User: The target is a Nif11 family protein from Burkholderiaceae.

Target sequence: MTEKRKGGPLSNLAAMLGDNPEFRRMVAVRTGRPCETADDARACILERCGITSRADIDHVPEAEAEFHAAFRLPWMRWQREARR

Starting antibody Fv: VH: EVQLVESGGGLVQPGGSLRLSCAASGFTFSDFDMNWVRQAPGKGLEWVGEIRNKADNYTTHYAESVKGRFTISRDDSKNSLYLQMNSLKTEDTAVYYCARSSERYAYALNDEYRKDPWGQGTTVTVSS VL: DIVMTQTPLSLSVTPGQPASISCKSSQSLSDEGGYAQLNWVLQKPGQSPQRLIYEASNRLSGVPDRFSGSGSGTDFTLKISRVEAEDVGVYYCMQSYDDSTFGQGTKLEIK

Co-folded model of the target and the binder:
């Protein structure tokens, strides 16, 4: 049961990115699905990482790996490309 | 077991063209982004460019020194990476390496996916 | 263009002694999560390059633990706690934050 598992740096990052409208636009473009709210972003991250709580990103190795590959690293490149 | 083998190097005159190939084996080529890196005689390493995998629509990026003259492509069905070099200059003389990027898999549980092997290089000499 | 500056450009070290290589970037290499896109690459004599460190401090598999990376932002360091004969070669820092650029390289020799 993950009810009281403490989030860490990646959980905090995931929440911060989900609050960012440009991040949500990136997610929508890459998935082909609407991502208009922070709740949409949270749901997308949870589904893609195969978890039920963002705190699990910091505790489940497969979820951590997927978060980096599908969200953190693509977002870094997106910001660079958008500013060009 | 994982191998990258460059070929196609040689002597070419300034203004000429040359096409390098990199044959991949021992891994799922289509999963990985790929890079070209070169090293001029007696000099350090210089990144030439990258091509992303199919999931990132094969997006390419180039060093400013080669932009507009070099084109990176790949054929996943042939496990092959290519570098088309046009309008060659003497400063393009170098050993050219292909390298597999493990960046997207830095956190993967599969240890093999976390490695970023390099080929042995192929030599390009641009001289009159 | 992110410029990577290494110091020193050459090191001569007695086996068993420590070595330290500095790398500075012209701009921050950190993403929003604080992950620095800084790599260390070694090219041994007559061999192809091999990456040792990613994200400033994480060793790749098979890299001995006498190698350690540190730093953040624009200032990074590679340390070898006890240099061995097999460590000779040229060490490069490489940013992968915006495309890629290498430092000039630091040649490590055994004294």
């Amino acid at each position: 049961m993950t009810e009281k598992r403490k989030g860490g740096p990646l959980s905090n990052l995931a929440a911060m990115l989900g609050d960012n409208p440009e991040f949500r636009r990136m997610v929508a473009v890459r998935t082909g699905r609407p991502c208009e709210t922070a709740d949409d972003a949270r749901a997308c991250i949870l589904e893609r990482c195969g978890i039920t709580s963002r705190a699990d990103i910091d505790h489940v190795p497969e979820a951590e790996a997927e978060f980096h590959a599908a969200f953190r690293l693509p977002w870094m490149r997106w910001q660079r490309e958008a500013r060009r | 077991e994982v191998q990258l083998v460059e070929s196609g190097g040689g002597l070419v005159q300034p203004g000429g063209s040359l096409r390098l190939s990199c044959a991949a084996s021992g891994f799922t080529f289509s999963d990985f982004d790929m890079n070209w890196v070169r090293q001029a005689p007696g000099k350090g390493l210089e990144w030439v460019g990258e091509i992303r995998n199919k999931a990132d629509n094969y997006t390419t990026h180039y060093a400013e020194s080669v932009k507009g003259r070099f084109t990176i492509s790949r054929d996943d069905s042939k496990n092959s990476l290519y570098l088309q070099m046009n309008s060659l200059k003497t400063e393009d003389t170098a050993v050219y390496y292909c390298a597999r990027s493990s960046e997207r898999y830095a956190y993967a549980l599969n240890d093999e996916y976390r490695k970023d092997p390099w080929g042995q290089g192929t030599t390009v000499t641009v001289s009159s | 263009d992110i410029v990577m500056t290494q110091t020193p450009l050459s090191l001569s070290v007695t086996p068993g002694q420590p070595a330290s290589i500095s790398c500075k970037s012209s701009q921050s290499l950190s993403d929003e999560g604080g992950y620095a896109q800084l790599n260390w690459v070694l090219q041994k004599p007559g061999q192809s390059p091999q990456r040792l460190i990613y994200e400033a401090s994480n060793r790749l598999s098979g890299v001995p633990d006498r190698f350690s990376g540190s730093g953040s932002g624009t200032d990074f360091t590679l340390k070898i706690s006890r240099v061995e004969a097999e460590d000779v070669g040229v060490y490069y820092c490489m940013q992968s934050y915006d495309d890629s650029t290498f430092g000039q390289g630091t040649k490590l020799e055994i004294k």

Expert: Every structure and change in binding described here is a prediction, not a measurement.

User: I'll number each chain sequentially, marking the binder's heavy and light chains H: and L: and leaving target residues unprefixed. I'm thinking about L:Y97F. Worth it?

Expert: Not for binding; no change is expected. In CDR-L3, L:Tyr97 makes a backbone hydrogen bond to Arg80. L:Phe97 keeps it and adds packing and a backbone bond with Arg83, while L:Asp31 loses contact with Met76. The hydroxyl seems dispensable, and the starting design remains the current lead.

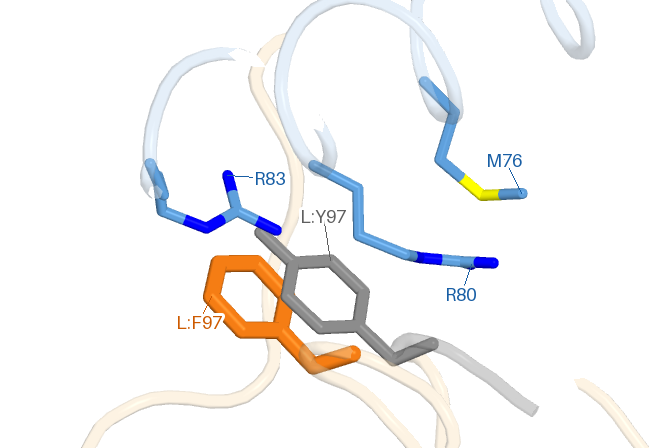
L:Y97F beside Met76, Arg80 and Arg83, with the old side chain gray, the new one orange and target residues blue. Each close-up shows one of several predicted models, with close polar atoms joined by dashes; the text goes by what most predictions agree on, which may be fewer bonds.

User: Might the H:A108G variant bind the target more poorly?

Expert: No; predicted binding is similar. H:Ala108 in CDR-H3 has no lasting target contact, and glycine only grazes Ala65. Nearby, H:Arg104 settles against Ala69 and Leu73, and H:Tyr105 against Ala69, without evident benefit. Alanine stays.

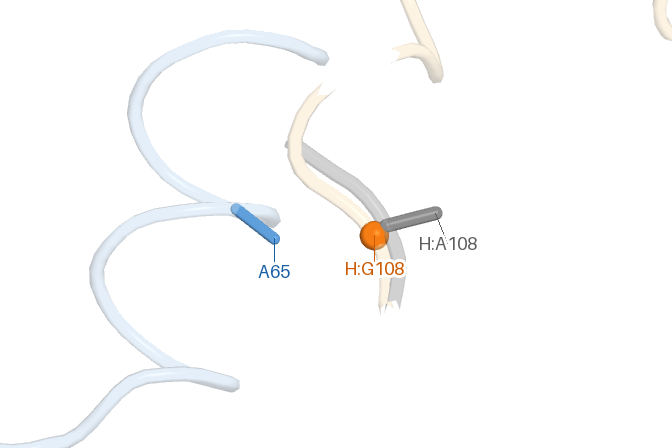
H:A108G with target Ala65.

User: True or false: L:Y35N would outperform the current lead.

Expert: False; it is predicted to underperform by a wide margin. L:Tyr35 in CDR-L1 rests against Leu10, His68 and Arg72, whereas asparagine just brushes Arg72. Contacts elsewhere rearrange, with L:Glu32 losing its hydrogen bond to Trp75 and L:Gln37 leaving Met76. A small polar amide probably cannot replace the ring's broad surface, so tyrosine stays.

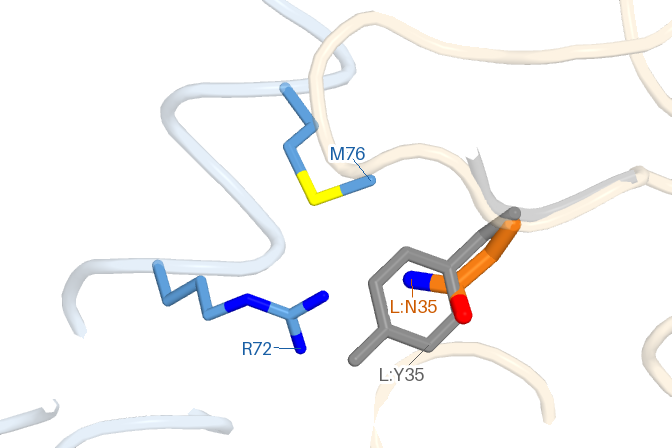
L:Y35N with Arg72 and Met76, the old binder overlaid on the new pose.

User: Would you expect H:N110D to destabilise the complex?

Expert: No, modelled stability stays about the same. Neither asparagine nor aspartate at this CDR-H3 position touches the target consistently, so the added charge presumably has no partner there. The change is not kept.

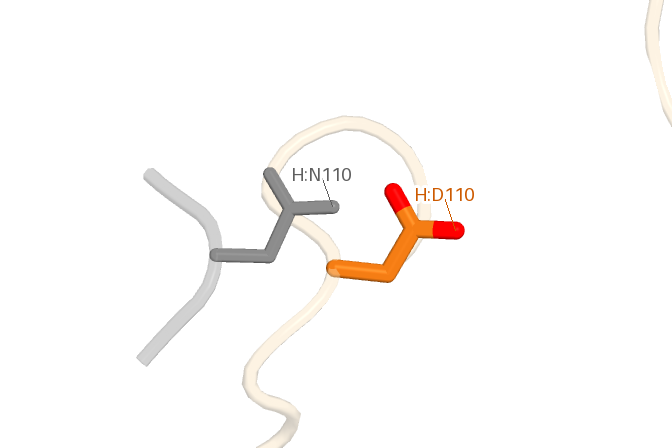
H:N110D, with no target residue close enough to draw.

User: What happens to binding if we go with L:E55K?

Expert: It is predicted to get much weaker. L:Glu55 in CDR-L2 forms a salt bridge with Arg72. Lysine would put a positive charge near that arginine, making repulsion a plausible cause, but the variant has no reliable pose from which to read new contacts. Glutamate stays.

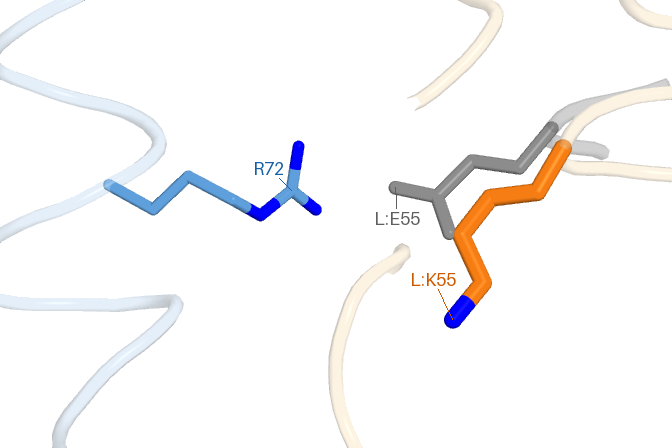
L:E55K with Arg72, the variant overlaid on the earlier design's pose.

User: I'm thinking about L:Y97D. Worth it?

Expert: Probably, yes. A gain in binding is predicted. L:Asp97 keeps the backbone hydrogen bond to Arg80 and adds both a backbone bond and a salt bridge to Arg83. Phenylalanine also reached Arg83 without helping, which points to the negative charge. The gain comes even though L:Asp31 loses its Arg72 salt bridge and Met76 contact, and H:Tyr107 leaves Ala65. This variant becomes the current lead.

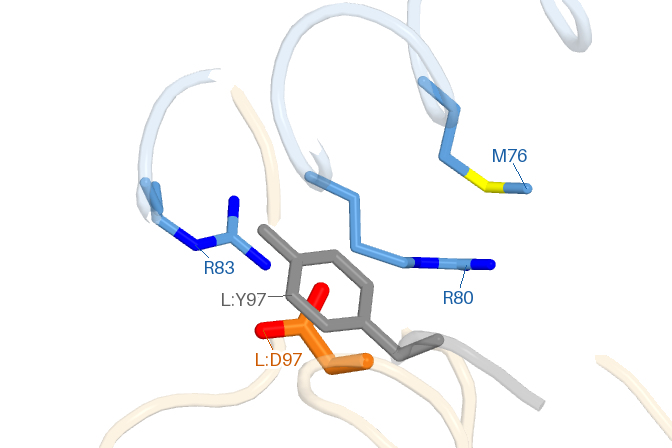
L:Y97D with Met76, Arg80 and Arg83.

User: Might adding L:D98G make it bind more poorly?

Expert: No; it is expected to bind better. L:Asp98 in CDR-L3 originally paired with Arg84, but in the current lead it only skims Arg83. Glycine lightly touches Arg80 and Arg84, and H:Leu109 gains packing against Glu62. These contacts don't clearly explain the improvement. The change is carried forward with L:Y97D.

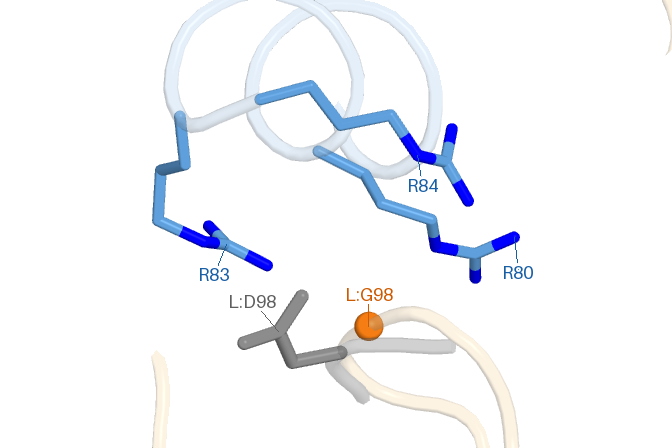
L:D98G with Arg80, Arg83 and Arg84.

User: True or false: L:E32D would outperform the current lead.

Expert: False; it is predicted to underperform. L:Glu32 in CDR-L1 lies against Met16 and hydrogen-bonds to Trp75 and Gln79. The shorter aspartate keeps those bonds but loses Met16, while H:Arg104 comes near the similarly charged Arg30. Either could contribute, and glutamate stays.

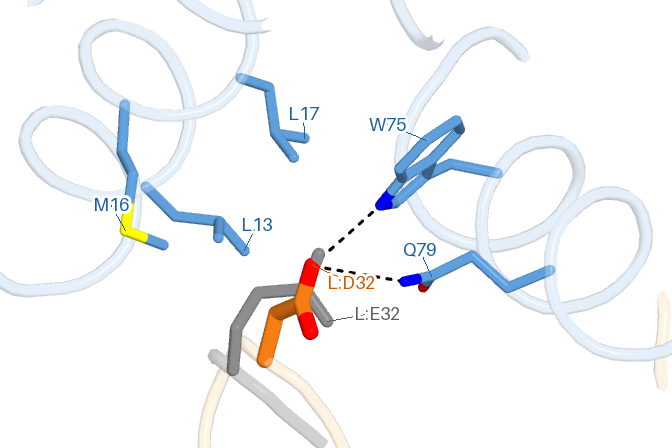
L:E32D with Leu13, Met16, Leu17, Trp75 and Gln79.

User: Would you expect H:Y107L to destabilise the complex?

Expert: Yes, a large loss of stability is predicted. H:Tyr107 in CDR-H3 sits against His68, while leucine manages only a glancing contact with Ala65. Among other shifts, H:Glu103 trades its salt bridge with Arg80 for one with Arg77, and H:Asp33 also pairs with Arg77. The flat aromatic ring probably fits against His68 in a way that branched leucine cannot. Tyrosine is retained.

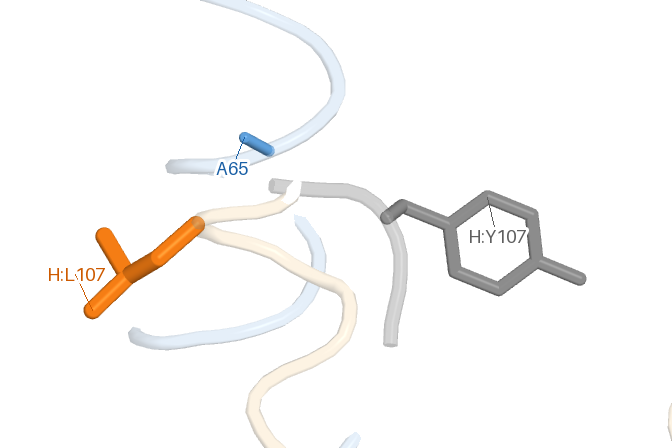
H:Y107L with Ala65, the old binder overlaid on the new pose.

User: What happens to binding if we go with H:R52Y?

Expert: It is predicted to improve. H:Arg52 in CDR-H2 presses against Arg77, holding its positive charge close to both Arg77 and Arg80. Neutral tyrosine packs against Arg77 and Glu81 and hydrogen-bonds to Arg80, Glu81 and Arg84. H:Asp33 and H:Glu103 gain salt bridges to Arg77, though L:Asp97 loses its backbone bond to Arg80. Relief of repulsion, the new contacts or both could be responsible. This variant is now the current lead.

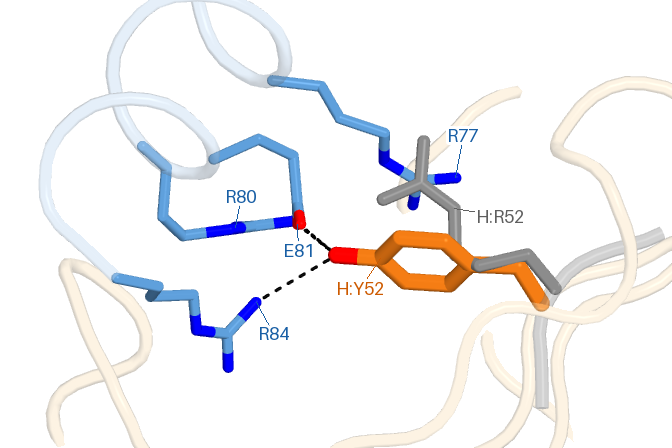
H:R52Y with Arg77, Arg80, Glu81 and Arg84.

User: I'm thinking about L:G98Q. Worth it?

Expert: Not for binding; no real change is expected. Where glycine only grazed the target, glutamine hydrogen-bonds to Arg83, and L:Asp97 regains its backbone bond to Arg80. However, H:Glu50 loses its salt bridge to Arg84, and H:Tyr52 its bonds to Arg80 and Arg84. The tie suggests that the earlier gain here owed more to removing aspartate than to glycine's flexibility. Glycine stays.

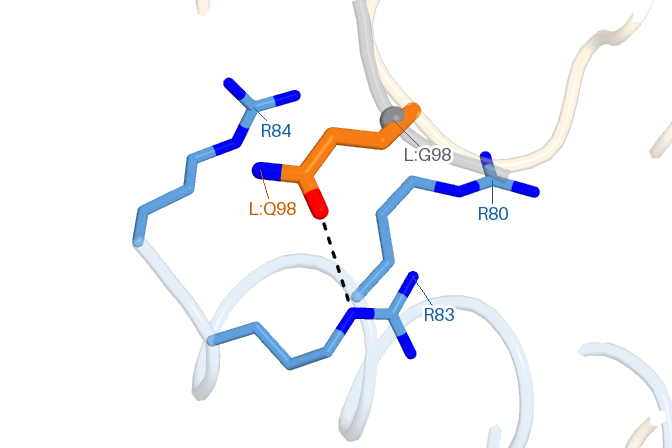
L:G98Q with Arg80, Arg83 and Arg84.

User: Might the H:Y52T variant bind more poorly?

Expert: No; computed binding is similar. Threonine keeps none of tyrosine's contacts with Arg77, Arg80, Glu81 and Arg84, though H:Arg104 returns to lie against Arg77. Since those contacts can go at no apparent cost, H:R52Y probably helped mainly by taking a positive charge out of a positive patch. The current lead keeps tyrosine.

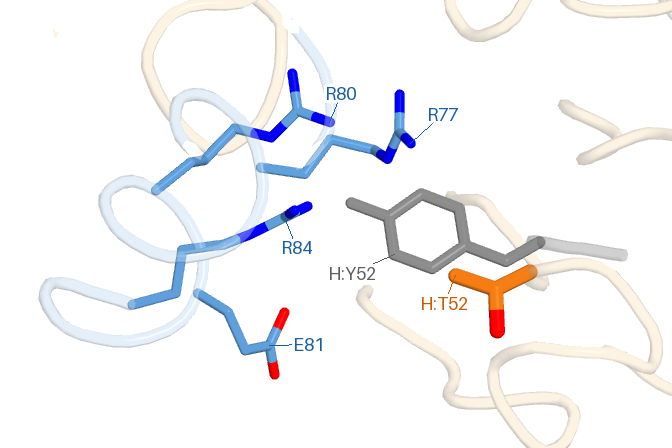
H:Y52T with Arg77, Arg80, Glu81 and Arg84.

User: True or false: L:S96E would outperform the current lead.

Expert: False; the two are predicted to tie. L:Ser96 in CDR-L3 makes a backbone hydrogen bond to Arg80, and glutamate does the same without forming a salt bridge. Simply placing an acid near the arginines seems insufficient, and serine stays.

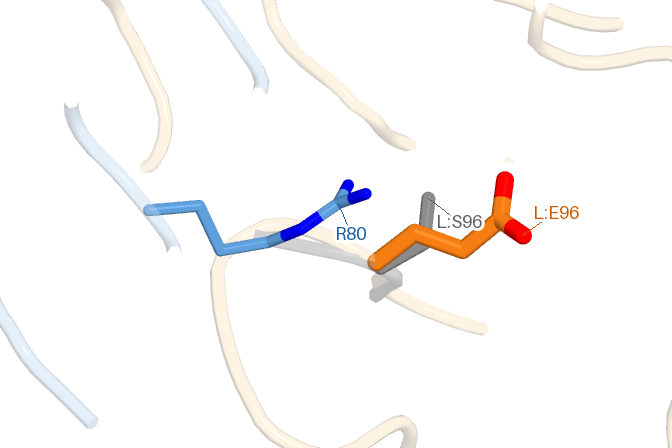
L:S96E with target Arg80.

User: Would you expect L:E32Q to destabilise the complex?

Expert: No, predicted stability is about the same. Glutamine has glutamate's length without its charge. It keeps the Met16 packing and the Trp75 hydrogen bond but drops the bond to Gln79, so neither that bond nor the charge looks essential. The current lead is unchanged.

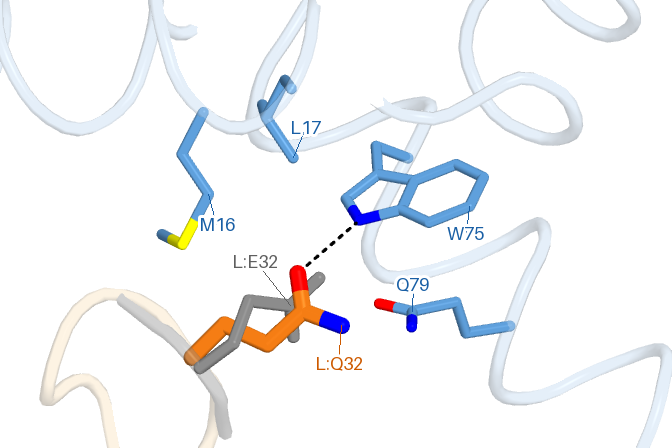
L:E32Q with Met16, Leu17, Trp75 and Gln79.

User: What happens to binding if we go with L:E32D now that H:R52Y is in place?

Expert: Nothing much; predicted binding is roughly unchanged. This time aspartate stays against Met16 and loses the bonds to Trp75 and Gln79, the reverse of its earlier behaviour. The variants here that keep Met16 tie, and the one that loses it does worse. That suggests the packing matters more than the hydrogen bonds, although the differing backgrounds leave room for doubt. Glutamate stays.

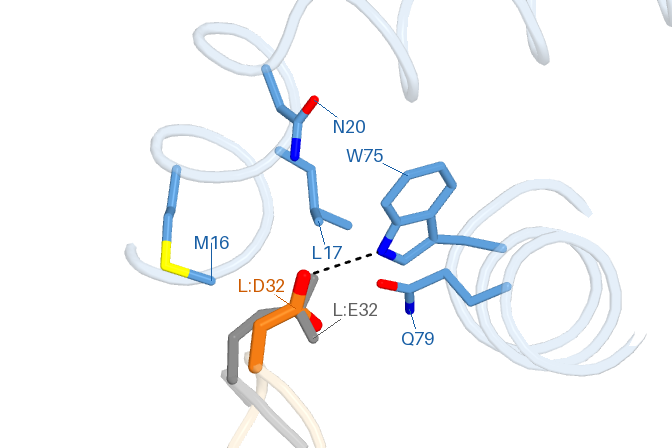
L:E32D with Met16, Leu17, Asn20, Trp75 and Gln79.

User: Which design is best overall?

Expert: It is L:Y97D + L:D98G + H:R52Y, which is predicted to bind far better than the start and has a confidently modelled interface.

Its sequence: VH: EVQLVESGGGLVQPGGSLRLSCAASGFTFSDFDMNWVRQAPGKGLEWVGEIYNKADNYTTHYAESVKGRFTISRDDSKNSLYLQMNSLKTEDTAVYYCARSSERYAYALNDEYRKDPWGQGTTVTVSS VL: DIVMTQTPLSLSVTPGQPASISCKSSQSLSDEGGYAQLNWVLQKPGQSPQRLIYEASNRLSGVPDRFSGSGSGTDFTLKISRVEAEDVGVYYCMQSDGDSTFGQGTKLEIK

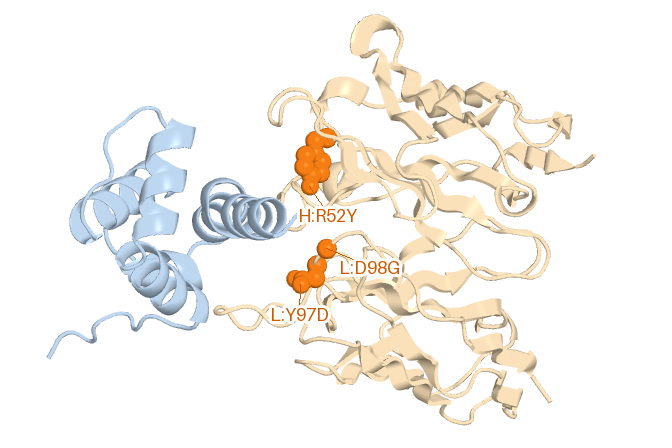
The whole final complex, with the target pale blue, the binder pale orange and side chains that differ from the start as orange spheres.

User: So what does this target want from a binder?

Expert: The predictions favor acidic side chains placed to pair with the target's arginines: L:Glu55 with Arg72, L:Asp97 with Arg83, H:Asp33 and H:Asp56 with Arg77, H:Glu103 with Arg77 and Arg80, and H:Glu50 and L:Asp99 with Arg84. Of these, only L:Glu55 and L:Asp97 are probed directly by variants.

They also favor the aromatic rings of L:Tyr35 against Arg72 and H:Tyr107 against His68, and apparently a side chain at L:32 that reaches Met16, charged or not. Neutral residues suit H:52, where tyrosine and threonine both serve, and L:98, where glycine and glutamine do.

They argue against positive charge at H:52 or L:55, and against trading L:Tyr35 or H:Tyr107 for smaller, nonaromatic residues. Nor do they reward acids that lack a partner: these bring no predicted gain at H:110 or L:96, and the design fares better without the unpaired aspartate at L:98.